Biochemist: A tyrosine on one of the target's strands sits amid side chains from all three helices of our 68-residue minibinder. The target is an isochorismatase from Burkholderiaceae.

Target sequence: MNTSTTPFTVSVYPIQQEPGVWFANYMISEYRNGAERVVANVSMRHATHCSEAKAKQAARQAGKSAAARMQRSAQRRAPSGQA

Starting binder: MSEEEEFALYIARSIEKRLLYYLRRGSKRGRSLARFFIDGNISQAKRNGFSQELIDRLESLKRRYLDS

A model of the two together, with the target as the first chain:
Amino acid sequence: MNTSTTPFTVSVYPIQQEPGVWFANYMISEYRNGAERVVANVSMRHATHCSEAKAKQAARQAGKSAAARMQRSAQRRAPSGQA
Amino acid sequence: MSEEEEFALYIARSIEKRLLYYLRRGSKRGRSLARFFIDGNISQAKRNGFSQELIDRLESLKRRYLDS
Repeated sequence: MNTSTTPFTVSVYPIQQEPGVWFANYMISEYRNGAERVVANVSMRHATHCSEAKAKQAARQAGKSAAARMQRSAQRRAPSGQA
Repeated sequence: MSEEEEFALYIARSIEKRLLYYLRRGSKRGRSLARFFIDGNISQAKRNGFSQELIDRLESLKRRYLDS
């Protein structure tokens, strides 16, 4: 039984809103049929941090969680089919 | 269009909206915040090795709104 696995990639971009105020955006892309497609772009402007590194880390975690959820949904399409 | 190009477009649009917000009142404080904001984003984009397309878009935004 083939299990279809679609690779999801998380990219993050830190944004400095004001001196000492950082958040980040994350993007999730999917490689499919020889091409990459952006499947999510999320701004985390409500979750600010005092440093660039913390904003990046938060966005990586959020993006990783979202990508894992998408991966699980994609894998659900091929259950055993007979119970 | 590549994933890097789509990401660059999304980020640049987000940054432009924020620049316009800072500049909407025409105040000295707003212009100072906008300059700090765009300079900071260009600096961190270079430091973190983001694509040249993104950096070029950000520098174009700075020229468009802050150098004219």

Structural biologist: That is the target's Y13. The structures and binding changes here all come from computation, with nothing measured. Each variant is made from and compared with the reference, the best design so far.

Biochemist: How would you tag Y10S: better, worse or tie?

Structural biologist: Worse, by prediction. Y10, on binder helix 1, rests against the target's N25 and N41. Serine removes the ring, but the variant has no reliable pose to show the consequences.

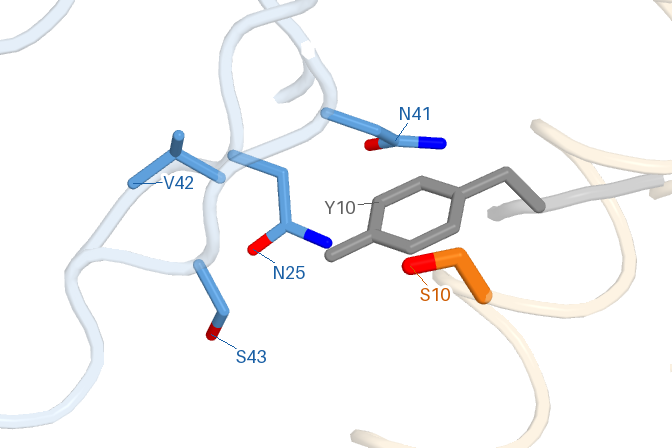
Y10S near target N25 and N41, with the old side chain gray, the new one orange and target residues blue. These views use one predicted model apiece and draw its polar contacts as dashes; the description keeps to bonds found in a majority of the models.

Biochemist: Does F7I/F37I sacrifice binding strength?

Structural biologist: Yes, predicted strength falls. Binder F7 lies against target S11, Y13 and M27, and F37, on helix 2, against target I15, Q16 and Q17. Branched isoleucines may cover these strands less well, but the pose is uncertain and neither mutation is isolated.

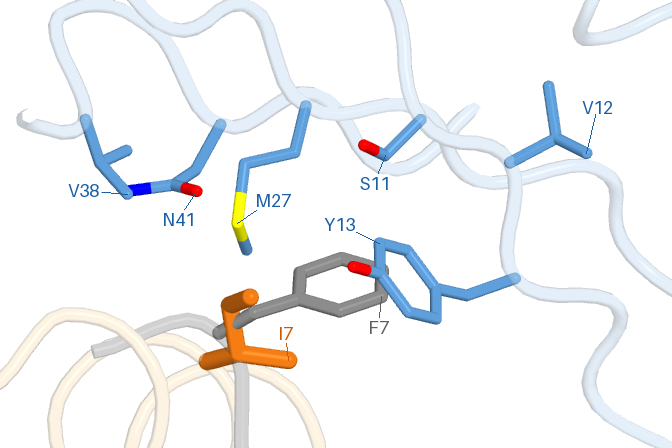
F7I beside target S11, Y13 and M27.

Biochemist: Choose a label for F7L/N48Y: beneficial, detrimental or neutral.

Structural biologist: Detrimental, as modelled. The binder gives up the F7 ring and a helix 2 asparagine that hydrogen-bonds to target E52 and K56. Without a dependable pose, either could be responsible.

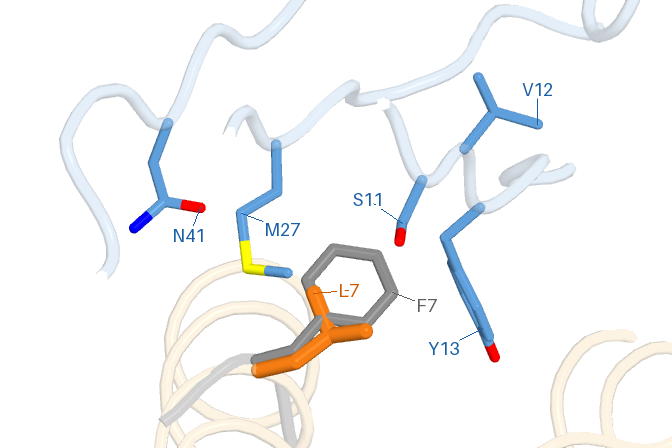
F7L, overlaid on the reference pose, near target Y13 and M27.

Biochemist: Quick check on R18S: gain, loss or wash?

Structural biologist: A predicted loss. R18, on helix 1, touches target Q17 but sits near the like charge of target R45. Its reach may be worth more than any repulsion costs, though the variant cannot be placed reliably.

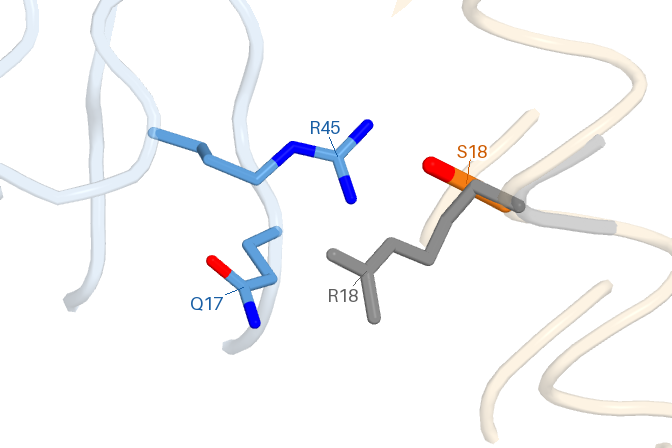
R18S, overlaid on the reference pose, near target Q17 and R45.

Biochemist: Is Y10A better, worse or tied?

Structural biologist: It is computed to be worse. Like serine, alanine removes the ring that meets target N25 and N41, and no clear binding arrangement emerges.

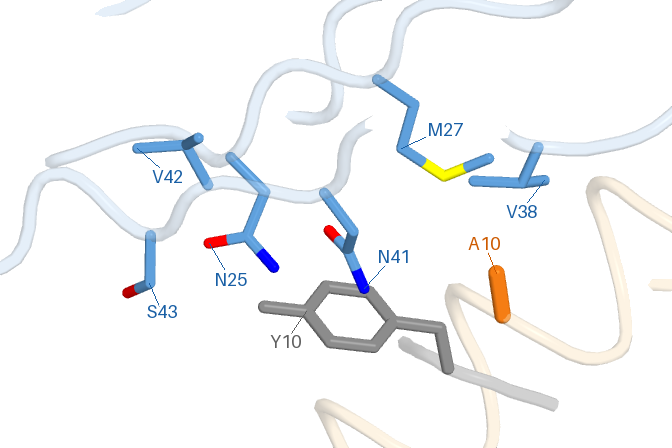
Y10A beside target N25 and N41.

Biochemist: Does F36M/A45V cost any affinity?

Structural biologist: Yes, it is expected to. On helix 2, F36 covers target Q16, E18 and P19, while A45 only grazes target Y13. Losing the flat ring or adding valine's bulk could hurt, but the geometry is unresolved.

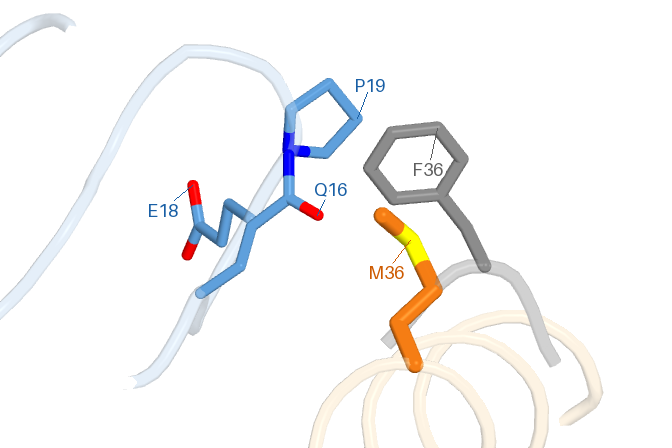
F36M beside target Q16, E18 and P19.

Biochemist: Would you call N41D/L58K beneficial, detrimental or neutral?

Structural biologist: Detrimental, in the prediction. Binder N41 hydrogen-bonds through its backbone to target Y13, which L58 on helix 3 just brushes. New charges may be unwelcome around that ring, though no trustworthy pose confirms it.

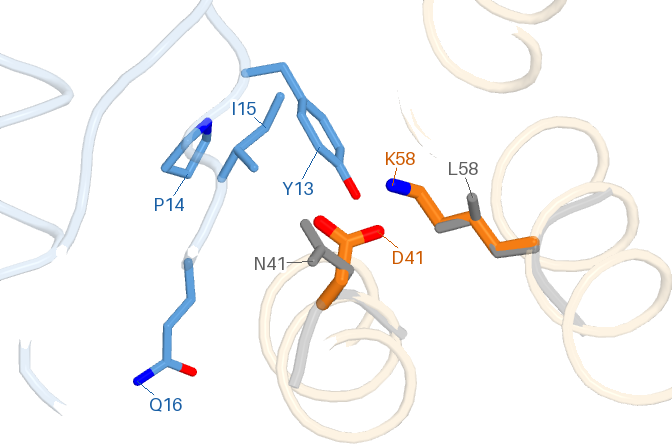
N41D/L58K, overlaid on the reference pose, near target Y13 and P14.

Biochemist: Gain, loss or wash for I11M/F50V?

Structural biologist: A modelled loss. Binder I11 contacts target Y13 and N25, and F50, in a binder loop, meets target Y13 and P14. Both mutations plausibly disturb the tyrosine's hydrophobic surroundings, but their new contacts are uncertain.

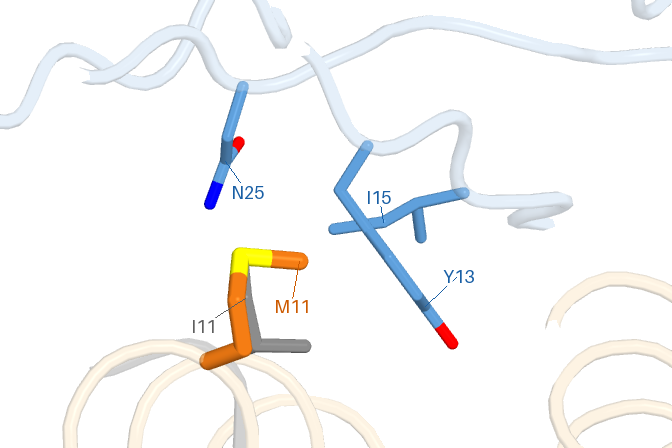
I11M, overlaid on the reference pose, near target Y13, I15 and N25.

Biochemist: Which tag fits Q44M/A45I: better, worse or tie?

Structural biologist: Worse, as predicted, with no settled pose. Binder Q44 hydrogen-bonds to target Y13 and the P14 backbone. Methionine cannot replace those bonds, and isoleucine next door may crowd the tyrosine. The starting design is still the reference.

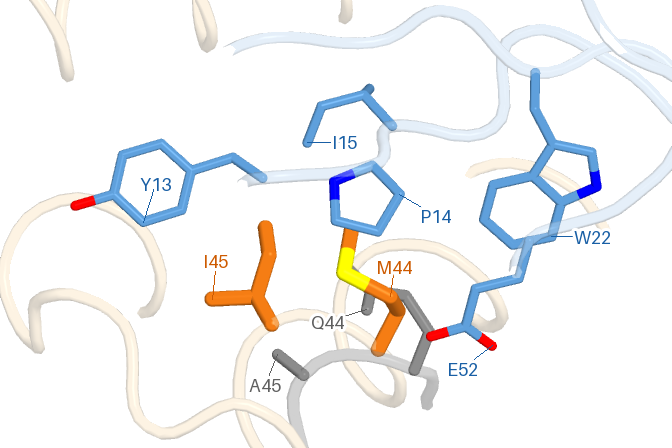
Q44M/A45I beside target Y13, P14 and W22.

Biochemist: Does E3A/Y22K sacrifice strength?

Structural biologist: No, predicted strength improves. On helix 1, E3 touches target M27, S29 and E36, putting two negative charges together. Alanine keeps the E36 contact without that conflict. Binder K22 loses tyrosine's hydrogen bond to the target Q17 backbone and hardly reaches that residue. Charge relief may help, though the mutations come together. Both carry forward.

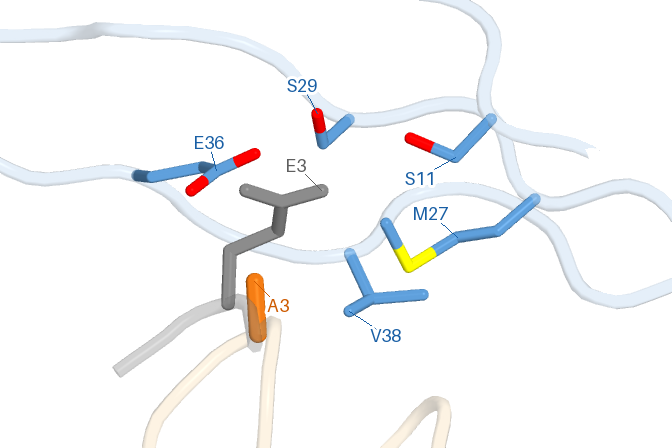
E3A beside target M27, S29 and E36.

Biochemist: Pick a label for Y10A/F37L: beneficial, detrimental or neutral.

Structural biologist: Beneficial, by a large predicted margin, so this becomes the reference. Binder Y10 touches target N25, N41 and V42 and bonds to the S43 backbone. A10 keeps the N41 contact and bonds through its own backbone to N25. Binder L37 retains only target Q17. Meanwhile, binder F7 gains target N25 and Y26, and the binder's E6 backbone bonds to target N41.

Perhaps the smaller residue lets helix 1 settle closer. Yet Y10A alone fares worse in the starting design, so any benefit seems to need F37L, E3A/Y22K or both.

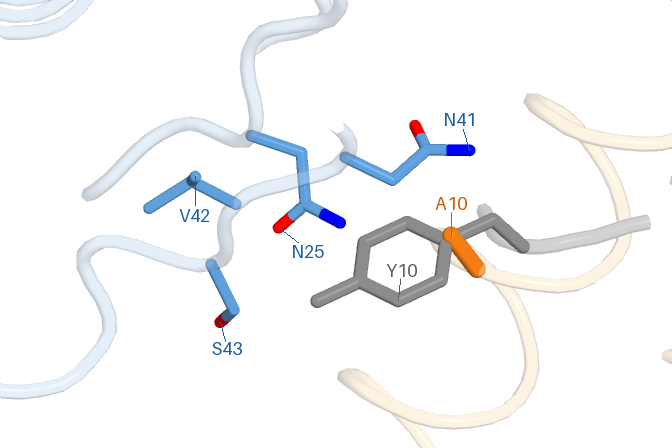
Y10A beside target N25, N41, V42 and S43.

Biochemist: Quick check on K22Y: gain, loss or wash?

Structural biologist: A computed loss. In this reference, binder K22 lies along target Q17 and forms a salt bridge with target E18. Tyrosine restores the bond to the Q17 backbone but forfeits the charge pair, which appears to matter more here.

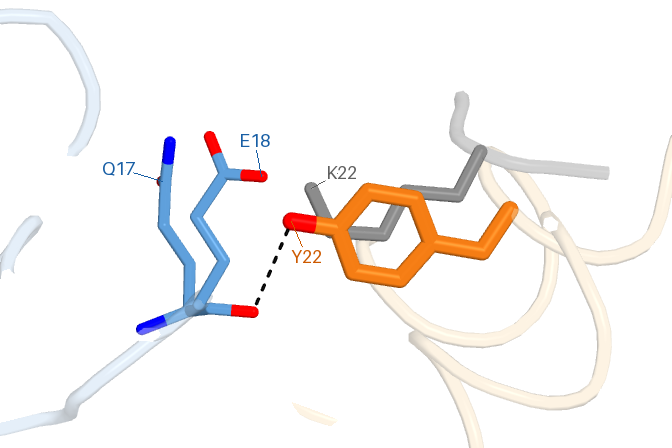
K22Y beside target Q17 and E18.

Biochemist: And F7L by itself: better, worse or tie?

Structural biologist: Far worse, by prediction. Binder F7 now spans target S11, V12, Y13, N25, Y26 and M27. Leucine is hydrophobic too, but probably too small for that patch, and the variant finds no convincing placement.

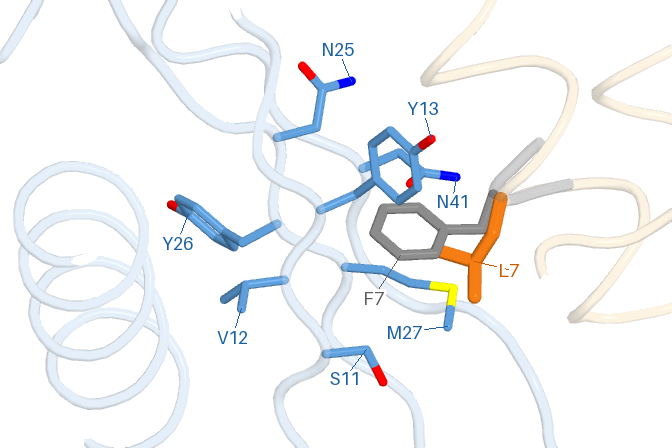
F7L, overlaid on the reference pose, near target Y13, N25, Y26 and M27.

Biochemist: Does Y21E give up binding strength?

Structural biologist: No, modelled strength improves. Y21, on helix 1, has no lasting target contact, whereas glutamate forms a salt bridge with target R45, plausibly offsetting the binder's nearby positive charges. Binder R18 and N41 also gain hydrogen bonds to the target backbone at R45 and Q16, respectively. Y21E joins the reference.

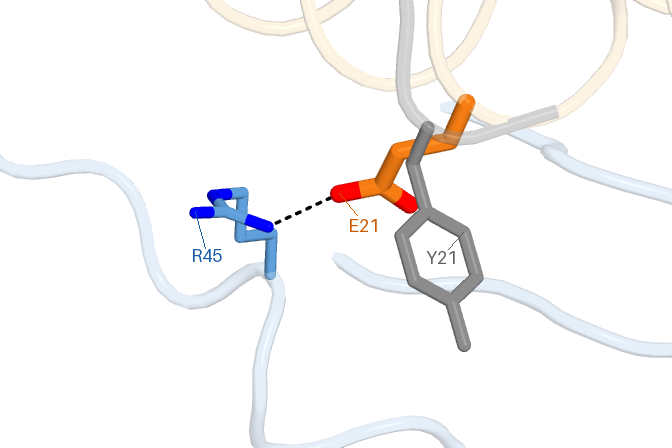
Y21E beside target R45.

Biochemist: On that background, is F7L beneficial, detrimental or neutral?

Structural biologist: Strongly detrimental, as computed. Leucine keeps target S11, Y13 and M27 but misses V12, N25 and Y26. The backbone hydrogen bonds from binder E6 and A10 also vanish, suggesting that the ring helps seat helix 1.

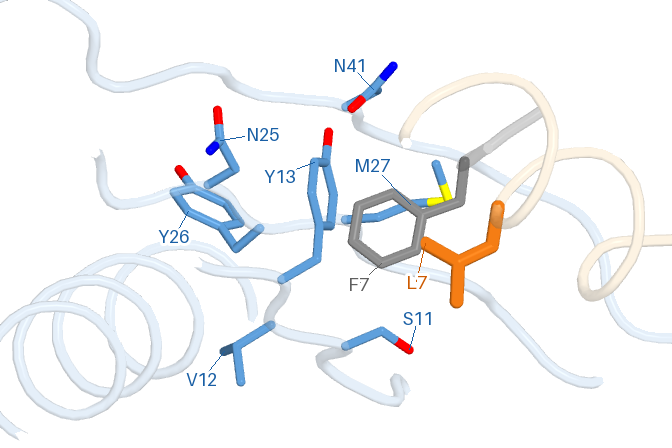
F7L beside target S11, V12, Y13, N25, Y26 and M27.

Biochemist: Is F50Y a gain, a loss or a wash?

Structural biologist: A large predicted loss. The ring still meets target Y13 and adds a hydrogen bond to the target V12 backbone, while binder N41 and Q44 gain bonds to Y13. However, binder E6 and A10 lose their backbone bonds, and F7 loses target N25. Accommodating the hydroxyl may shift helix 1.

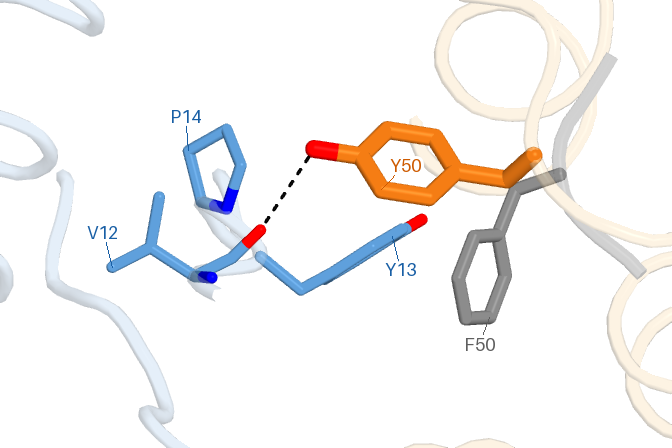
F50Y beside target V12, Y13 and P14.

Biochemist: Tag E6T/L54I: better, worse or tie?

Structural biologist: Far worse, in the prediction. Binder T6 still touches target V38 but lacks E6's backbone bond to target N41. On helix 3, I54 meets target Y13 as leucine does. Binder I11 loses target I15 and N25, and binder S14 loses target F23. Helix 1 seems displaced, but I cannot assign that to either mutation.

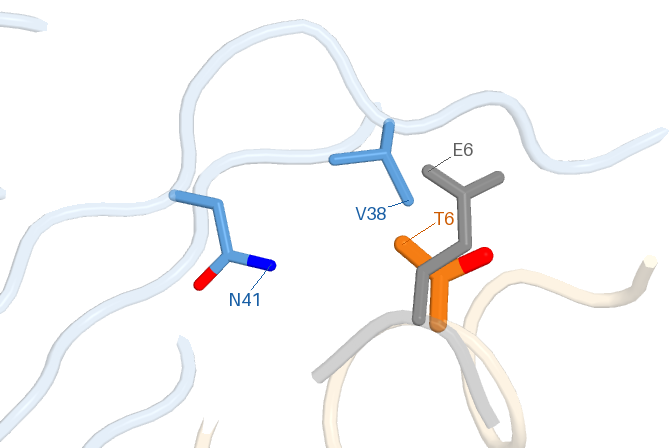
E6T beside target V38 and N41.

Biochemist: Which design comes out best overall?

Structural biologist: The one carrying E3A/Y10A/Y21E/Y22K/F37L, predicted to bind far better than the start.

Its sequence: MSAEEEFALAIARSIEKRLLEKLRRGSKRGRSLARFLIDGNISQAKRNGFSQELIDRLESLKRRYLDS

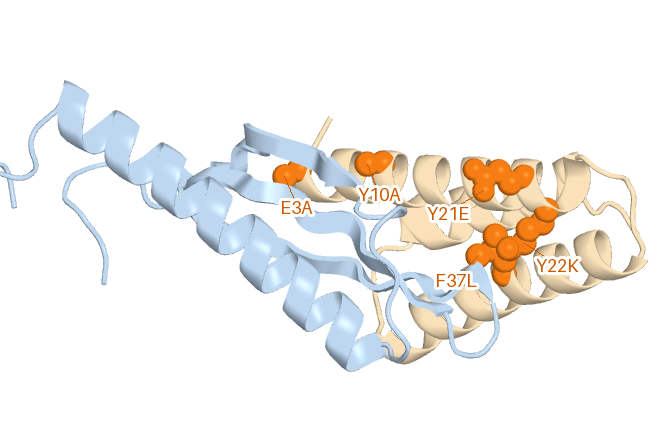
The final complex, with the target pale blue, the binder pale orange and side chains that differ from the start as orange spheres.

Biochemist: So what does this target want from a binder?

Structural biologist: The predictions favor phenylalanine at binder position 7, spread across the strands, and hydrophobic I11, F50 and L54 around the target's Y13. They favor complementary charges: binder E21 for target R45, binder K22 for target E18, and possibly an uncharged position 3 beside target E36. Binder R18, F36 and Q44 look worth keeping, though the latter two change only in paired mutations. Alanine at binder position 10 is favored only in company, here with A3, K22 and L37.

On the binder, they argue against leucine at 7, serine at 18 and tyrosine at 50. Even a conservative swap that adds hydrogen bonds is disfavored when helix 1 loses its own bonds to the strands.